Side-chain requirements of a minibinder against a DUF2808 domain-containing protein

The target is a DUF2808 domain-containing protein from Cyanophyceae, possibly a single domain of it: MKGLISGSLSALILTTTSTAIAAPVNYEQINSQPSSQVALKINVPHITNSGIRNNNHFIRVAVVGMSLQDLMISVPSQMERFNGVRVRDKSGMDIAAKIEISQGNVSIIFEQPVAPGNSVEVQFTGVKMAVSTDKILLYGVTAKRVGLEGEIPIGTARIDIPN

The starting design is a helical minibinder of 71 residues: DSYYKNLKLGKLFAKQVIKILKKLIKKNPKYKQYYKFFKREIKKFFKKGPEDALYYAQRELYYYTQKLKAQ

Co-folded model of the target and the binder:
């Protein structure tokens, strides 16, 4: 029996809704990611939002299909440092997780897998940016799902910093 | 056989992503940062396995294709 893993189905297009989030705040920037995945690939976690709120950067991931065991995030080189990482569900409640910070990477290992239908918002607090002309922040995100081997790439969170 | 199929498709899609990024860079140099990021990430995923690389390249191809159309 050959590996059936390669049977992954290709994309079904879903339109992302550009829902205006109404609150004007200083330094707040909210981007919607195209999530034209694919609900189609269907049971794959995906990035729904990313942005900046006061010196905090956030990345939101929808949990779809299988429960989410961990996330690994590579941070952009322009990020000189940050004070901490908070992880919250769609209700704004903290999610219990072990946070491991290394050079350029943040690993988030959930104490209990996050169930489908929920979301995870990763918040980098107290961010200080290196002096740079690069105004685009790119976070690579991979995830481990319960019952499946290995990390899979679930997307790139992209934040444009205004001039 | 699926290993080699995924490898060939992953390389094909990655080449297409690079092609689109080069077009985007001509219109807006900010896309040089996306190009550098993609090159790093796709190399990483090919080391992990061709299915991961294919999946990543497909998603990036869709994203950058939409960005090019919006130009």
């Amino acid at each position: 029996m050959k590996g059936l893993i390669s049977g992954s189905l290709s994309a079904l297009i879903l339109t992302t809704t550009s829902t205006a989030i109404a609150a004007p705040v200083n330094y707040e920037q909210i981007n919607s990611q195209p999530s034209s995945q694919v609900a189609l690939k269907i049971n794959v976690p995906h990035i729904t939002n990313s942005g900046i709120r006061n010196n905090n950067h956030f990345i939101r991931v929808a949990v779809v299909g299988m429960s989410l065991q961990d996330l690994m995030i590579s941070v952009p080189s322009q990020m000189e440092r940050f004070n901490g990482v908070r992880v919250r569900d769609k209700s704004g409640m903290d999610i219990a997780a072990k946070i491991e910070i290394s050079q350029g990477n943040v690993s988030i290992i959930f104490e209990q897998p996050v169930a489908p239908g929920n979301s995870v918002e990763v918040q980098f607090t107290g961010v200080k940016m290196a002096v740079s002309t690069d105004k685009i922040l790119l976070y690579g995100v991979t995830a481990k799902r319960v019952g499946l081997e290995g990390e899979i790439p679930i997307g790139t969170a992209r934040i444009d910093i205004p001039n | 056989d699926s290993y080699y199929k995924n490898l060939k498709l992953g390389k094909l899609f990655a080449k297409q992503v690079i092609k689109i990024l080069k077009k985007l860079i001509k219109k807006n140099p900010k896309y040089k940062q996306y190009y550098k990021f993609f090159k790093r990430e796709i190399k990483k995923f090919f080391k992990k396995g061709p299915e991961d690389a294919l999946y990543y390249a497909q998603r990036e191809l869709y994203y950058y294709t939409q960005k090019l159309k919006a130009q």

The site centres on target strands carrying Ile136, Leu138, Arg145, the stretch from Ile152 to Thr156, and Arg158. It also takes in neighbouring loops and parts of the segment from Pro34 to His46. The structures and binding effects described here may be plausible, but all are computed and none is measured. Each step mutates the baseline, the best design up to that point. The first baseline is the starting design, which cannot be placed on the target with confidence.

1. Mutating tyrosine 56 to asparagine, in the binder's third helix, weakens predicted binding. Neither version has a reliable pose, so no contact accounts for the difference, although the small amide offers much less surface for packing than the aromatic ring. Tyr56 stays.

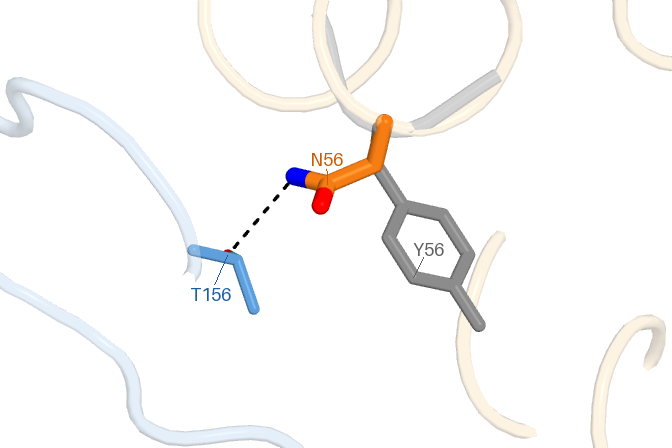
Tyrosine 56 to asparagine near target Thr156, with the old binder overlaid on the new pose, the old side chain in gray, the new in orange and the target in blue. The close-ups each come from a single predicted structure, whose polar contacts are dashed; the text goes by what most predictions agree on, which may be fewer bonds.

2. Lysine 30 to phenylalanine, in the second helix, underperforms in silico. A flexible, positively charged side chain gives way to a hydrophobic ring, but the binder's placement remains too uncertain to explain the result. The mutation is dropped.

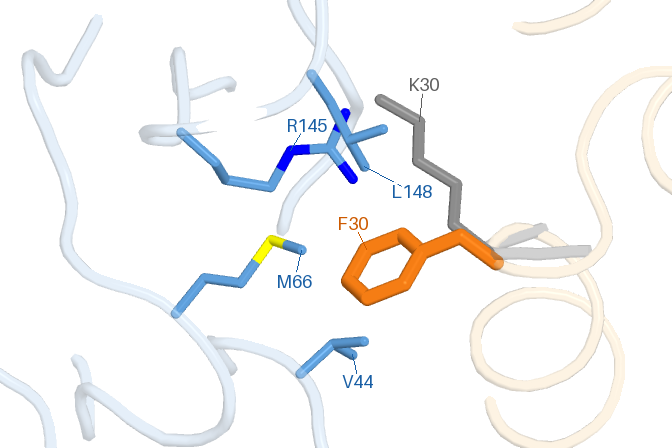
Lysine 30 to phenylalanine, overlaid on the new pose, with target Val44, Met66, Arg145 and Leu148.

3. Tyrosine 55 to phenylalanine, in the third helix, is predicted to be tolerated, with no clear gain or loss. The mutation keeps the ring and removes only the hydroxyl, which appears to matter little in a design that still lacks a settled pose. The baseline keeps its tyrosine.

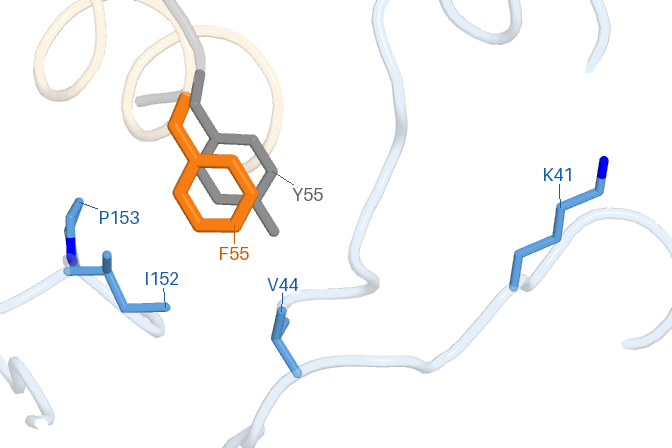
Tyrosine 55 to phenylalanine, with target Lys41, Val44, Ile152 and Pro153.

4. Changing aspartate 1 to isoleucine leaves computed binding about the same. Ile1 lies in the loop at the binder's amino terminus and makes no persistent contact with the target, which may be why exchanging an acid for a hydrocarbon has so little effect. The starting design remains the baseline.

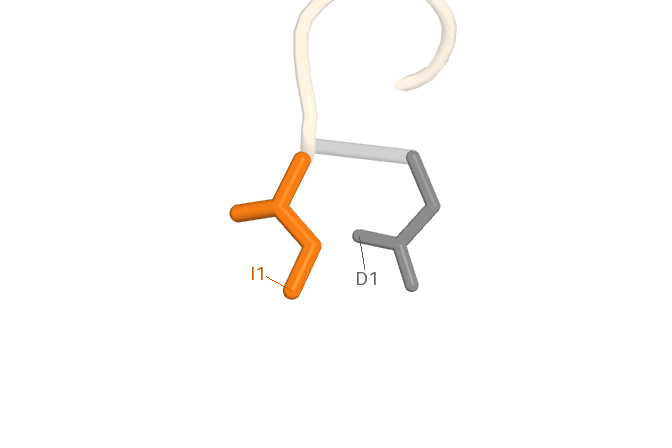
Aspartate 1 to isoleucine, overlaid on the new pose, with no target residue near enough to draw.

5. When glutamate 51 to phenylalanine is paired with tyrosine 63 to glutamine, the modelled interaction gets weaker. The third helix gains a ring at one position and loses one at another. There is no dependable pose to interpret, and the effect cannot be divided between the mutations, so neither can be singled out. Both are discarded.

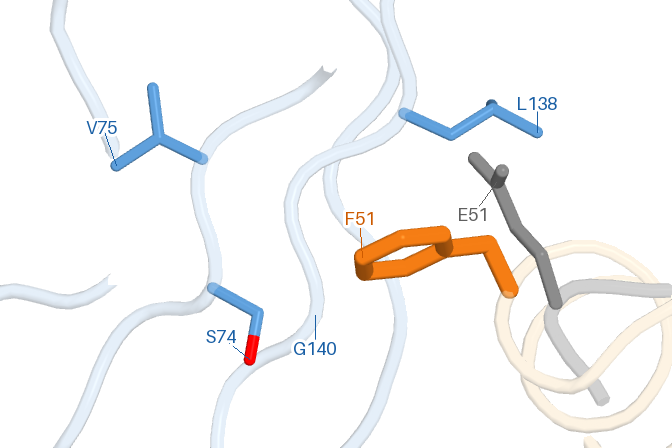
Glutamate 51 to phenylalanine, overlaid on the new pose, with target Ser74, Val75, Leu138 and Gly140.

6. With tyrosine 34 to glutamate, in the second helix, computed binding goes up sharply. The binder now adopts a well-defined pose, in which Glu34 rests against target Ile136 and Leu138 and forms a salt bridge with target Arg158. Glutamate plausibly suits this spot because its methylene groups can lie on the hydrophobic pair while its carboxylate faces a positive charge. This design becomes the baseline.

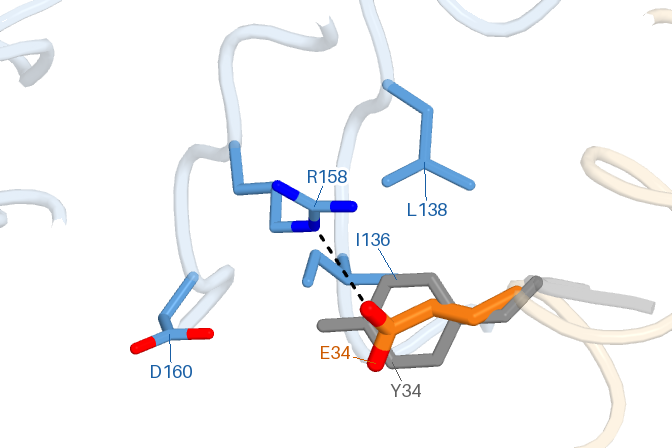
Tyrosine 34 to glutamate, with target Ile136, Leu138, Arg158 and Asp160.

7. Aspartate 52 to tyrosine, early in the third helix, is predicted to be advantageous. Asp52 touches only target Pro153, whereas Tyr52 covers both Ile152 and Pro153, suggesting that this nonpolar patch prefers a broad ring to a short acid. Binder Tyr55 also gains contact with target Ile42. Further along the helix, Tyr62 loses a hydrogen bond to the backbone of target Ser35, and Gln66 leaves target Pro34. Tyr52 is carried forward alongside Glu34.

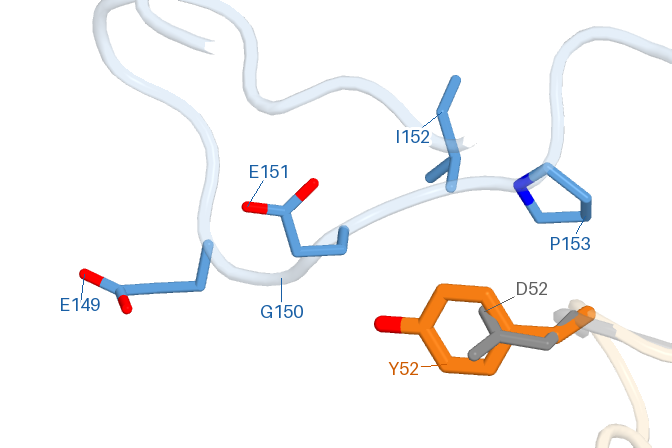
Aspartate 52 to tyrosine, beside target residues Glu149 to Pro153.

8. Predicted binding is much weaker after the mutation of phenylalanine 45 to methionine, late in the second helix. Phe45 lies against target Thr142 and Pro153, while Met45 reaches only Pro153. Binder Lys48 also loses its hydrogen bond to the backbone of target Glu151, although binder Tyr62 picks up target Gln37. A flexible chain may support this end of the helix less well than a rigid ring. The baseline is unchanged.

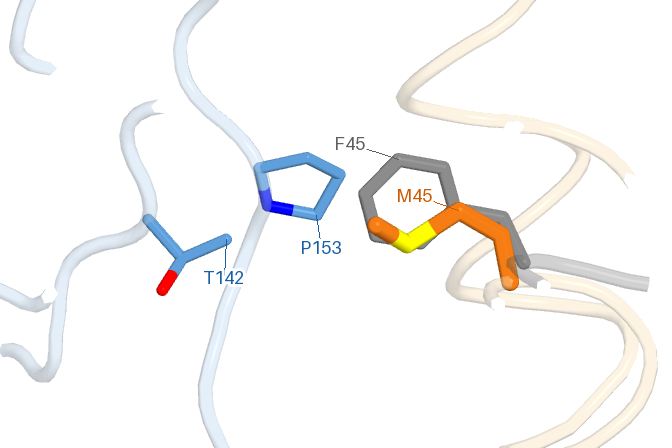
Phenylalanine 45 to methionine, with target Thr142 and Pro153.

9. Phenylalanine 45 to leucine underperforms in silico by a wide margin. Leu45 likewise keeps target Pro153 and loses Thr142. A new hydrogen bond from binder Tyr56 to target Thr156 and a contact between binder Arg59 and target His46 do not make up the difference. Hydrophobicity alone therefore seems insufficient at position 45, and the leucine is not kept.

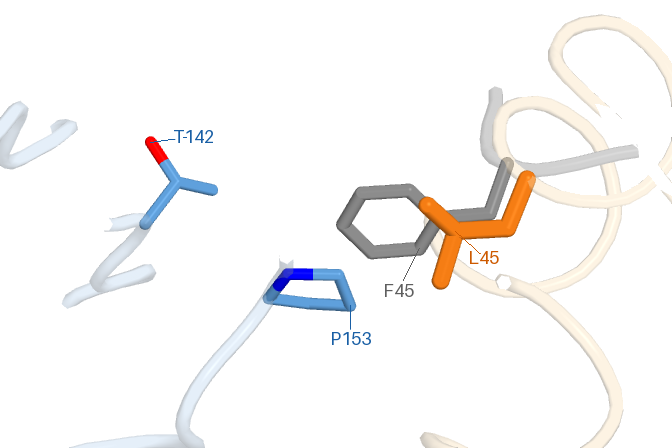
Phenylalanine 45 to leucine, with target Thr142 and Pro153.

10. Glutamate 34 to tyrosine, together with tyrosine 52 to leucine, is predicted to be highly damaging. Tyr34 touches target Ile136 and Arg158 but cannot form the salt bridge, and Leu52 meets target Glu151 in place of Ile152 and Pro153. The binder moves, and its Gln33 and Lys48 lose hydrogen bonds to the target backbone, though Lys48 gains a salt bridge with Glu151. The result agrees with steps 6 and 7 without revealing each mutation's share. Glu34 and Tyr52 remain.

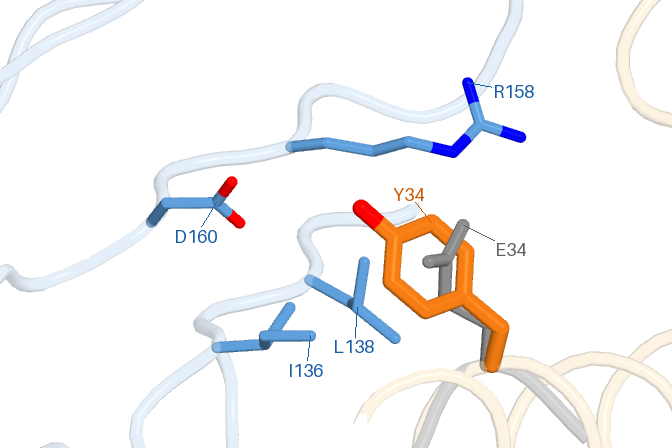
Glutamate 34 to tyrosine, overlaid on the new pose, with target Ile136, Leu138, Arg158 and Asp160.

11. On changing tyrosine 63 to glutamate, in the third helix, computed binding goes down steeply. Tyr63 lies against target Arg158, which Glu63 only grazes despite its complementary charge. In the altered pose binder Tyr64 reaches that arginine, but binder Lys67 brings a like charge close to it. The ring probably provides a surface for the arginine that a carboxylate cannot replace, and Tyr63 is retained.

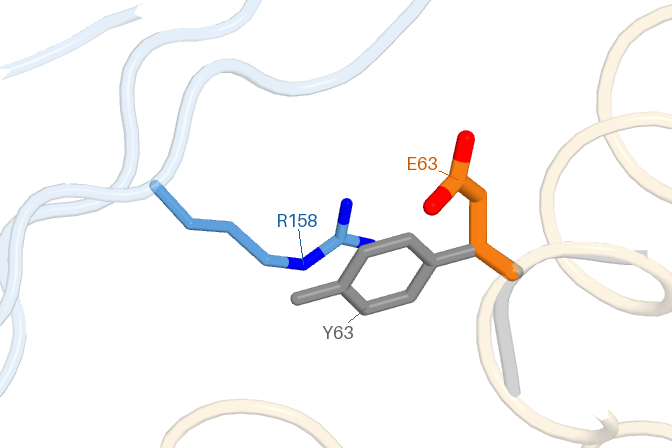
Tyrosine 63 to glutamate, overlaid on the new pose, with target Arg158.

12. Shortening glutamine 33 to asparagine, in the second helix, makes the modelled interaction much weaker. Gln33 sits against target Asp134 and Ile136 and hydrogen-bonds to the backbone of Lys135 and Ile136. Asn33 makes only glancing contacts, the binder shifts, and its Lys30 parts from target Lys135. Since the amide is preserved, the likely cause is the reach lost with one methylene group. Gln33 stays.

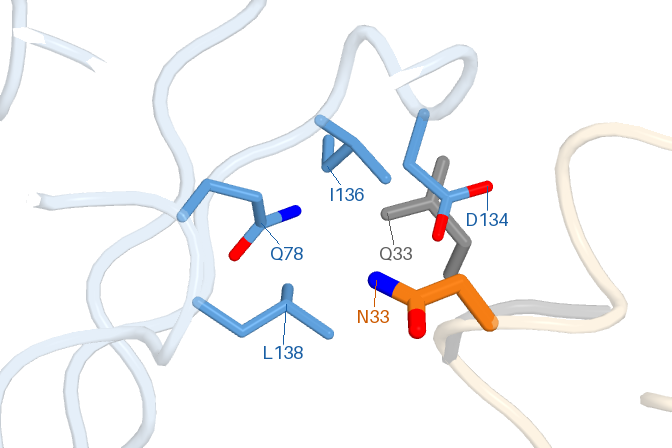
Glutamine 33 to asparagine, overlaid on the new pose, with target Gln78, Asp134, Ile136 and Leu138.

13. The combination of glutamine 33 to serine and arginine 59 to asparagine gives weaker predicted binding. Ser33 scarcely reaches the target and lacks the backbone hydrogen bonds, and the pose again moves. In the third helix, Arg59 contacts target Ile154 and bonds to its backbone, whereas Asn59 finds no lasting partner. Either shortening could contribute, and neither is adopted.

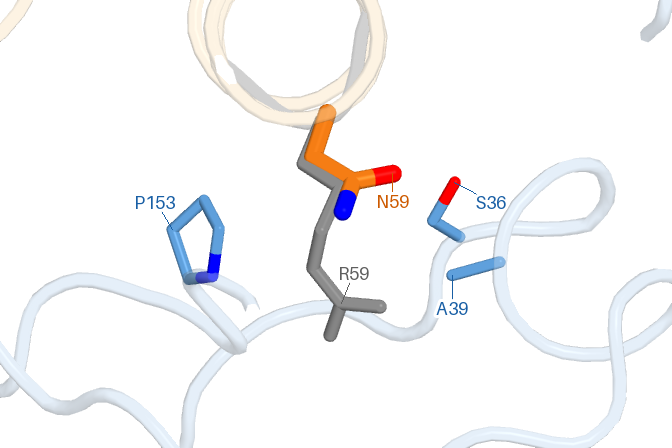
Arginine 59 to asparagine, overlaid on the new pose, with target Ser36, Ala39 and Pro153.

14. The combination of phenylalanine 45 to proline and arginine 59 to glutamate outperforms the baseline in silico. Position 59 trades target Ile154 for a target loop, where Glu59 contacts Ser35 and Ser36 and hydrogen-bonds to Ser35 and the backbone of Ser36. Pro45 retains target Pro153, which binder Lys44 now also touches, and binder Lys48 settles against target Glu151. Binder Gln33 moves its packing from target Ile136 to Leu138 and loses its bond to Lys135. Proline lacks the Thr142 contact just as methionine and leucine do, so that loss alone may not explain steps 8 and 9. It may reshape the end of the helix usefully, or Glu59 may offset its cost. Both mutations enter the baseline.

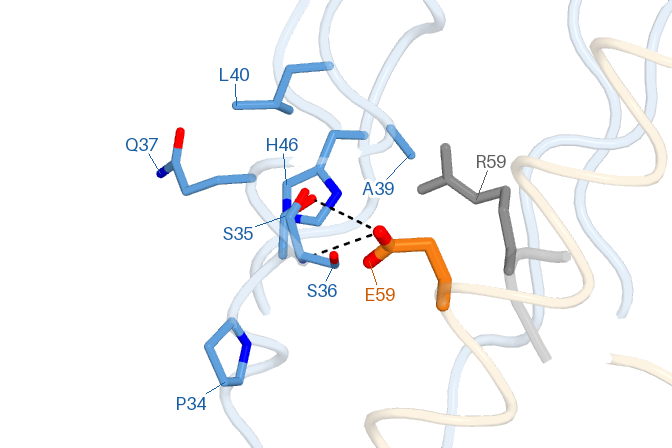
Arginine 59 to glutamate, with target Pro34 to Gln37, Ala39, Leu40 and His46.

15. Phenylalanine 37 to isoleucine, in the second helix, is predicted to be severely damaging. Phe37 spans target Leu138 and Thr156, and with Ile37 the binder can no longer be placed reliably. A shorter, beta-branched side chain probably cannot bridge these two strand positions, and it is also less suited to a helix. The mutation is set aside.

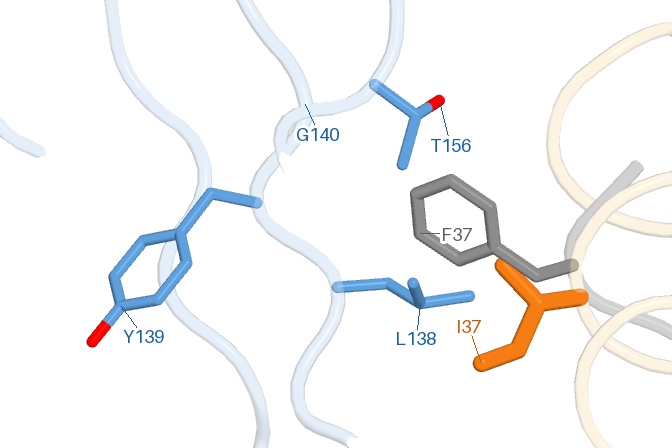
Phenylalanine 37 to isoleucine, with target Leu138, Tyr139, Gly140 and Thr156.

16. With glutamate 34 to arginine, computed binding goes down greatly. In this baseline Glu34 still rests on target Ile136 and Leu138, although its salt bridge is no longer seen, while the Arg34 design has no settled pose. A long cation near target Arg158 may be both repelled and crowded, and the poor showing of tyrosine here also fits a limit on bulk. Glu34 is kept.

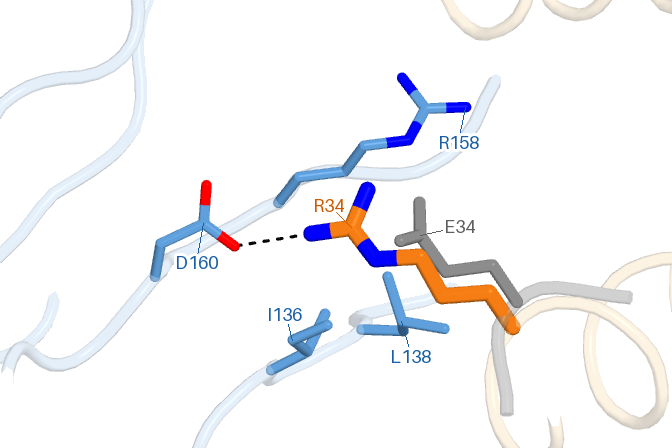
Glutamate 34 to arginine, with target Ile136, Leu138, Arg158 and Asp160.

17. Glutamate 60 to aspartate, in the third helix, weakens the modelled interaction. Both acids form a salt bridge with target Arg158, so the difference appears to lie elsewhere. Binder Glu51 and Tyr55 gain contacts around target Val38, Ile42 and His46, but binder Glu59 loses part of its hold on the serine loop and binder Lys30 leaves target Lys135. Keeping the bridge with a shorter side chain may come at the expense of those contacts. The baseline keeps Glu60.

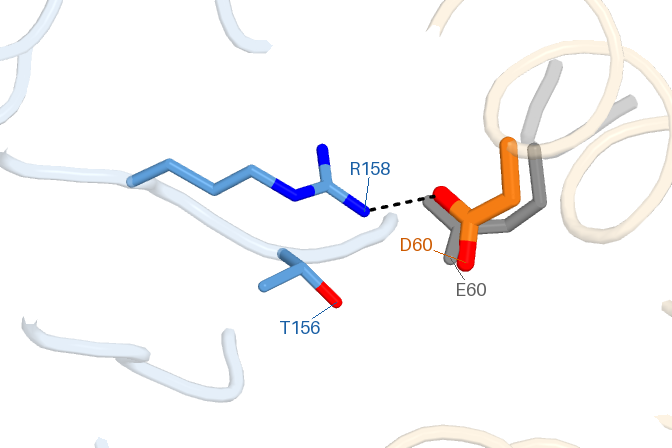
Glutamate 60 to aspartate, with target Thr156 and Arg158.

The best design overall is that of step 14, which differs from the start by Glu34, Pro45, Tyr52 and Glu59. Its predicted binding is far stronger than that of the starting design, and its interface is modelled with confidence.

Its sequence is: DSYYKNLKLGKLFAKQVIKILKKLIKKNPKYKQEYKFFKREIKKPFKKGPEYALYYAQEELYYYTQKLKAQ

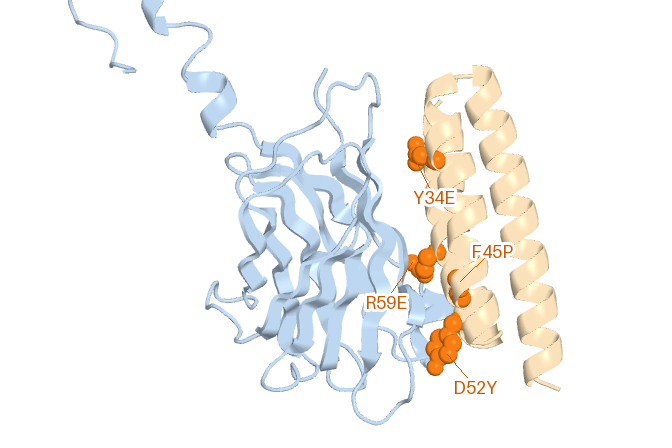
The final complex, with the target in pale blue, the binder in pale orange and the side chains that differ from the start as orange spheres.

The predictions favor a binder that engages this target with two helices. On the second helix they favor a glutamine at 33, long enough to reach the backbone of target Ile136, a glutamate at 34 against target Ile136 and Leu138, and a phenylalanine at 37 across target Leu138 and Thr156. Position 45, over target Pro153, is less easily summarized: phenylalanine is preferred to methionine or leucine, and proline is supported only in company with Glu59.

On the third helix the predictions favor tyrosines for their broad rings. In the final model Tyr52 covers target Ile42, Val44 and Ile152 and hydrogen-bonds to Arg145, Tyr56 lies along target Pro153 to Gly155 and bonds to Thr156, and Tyr63 rests against target Arg158. Glutamates complete this face, with Glu59 at target Ser35 and Ser36 and Glu60 paired with Arg158. The changes to avoid are shorter side chains at 33 or 60, a bulky or positive residue at 34, and loss of the ring at 37, 52, 56 or 63, even where a charged replacement appears to complement the target.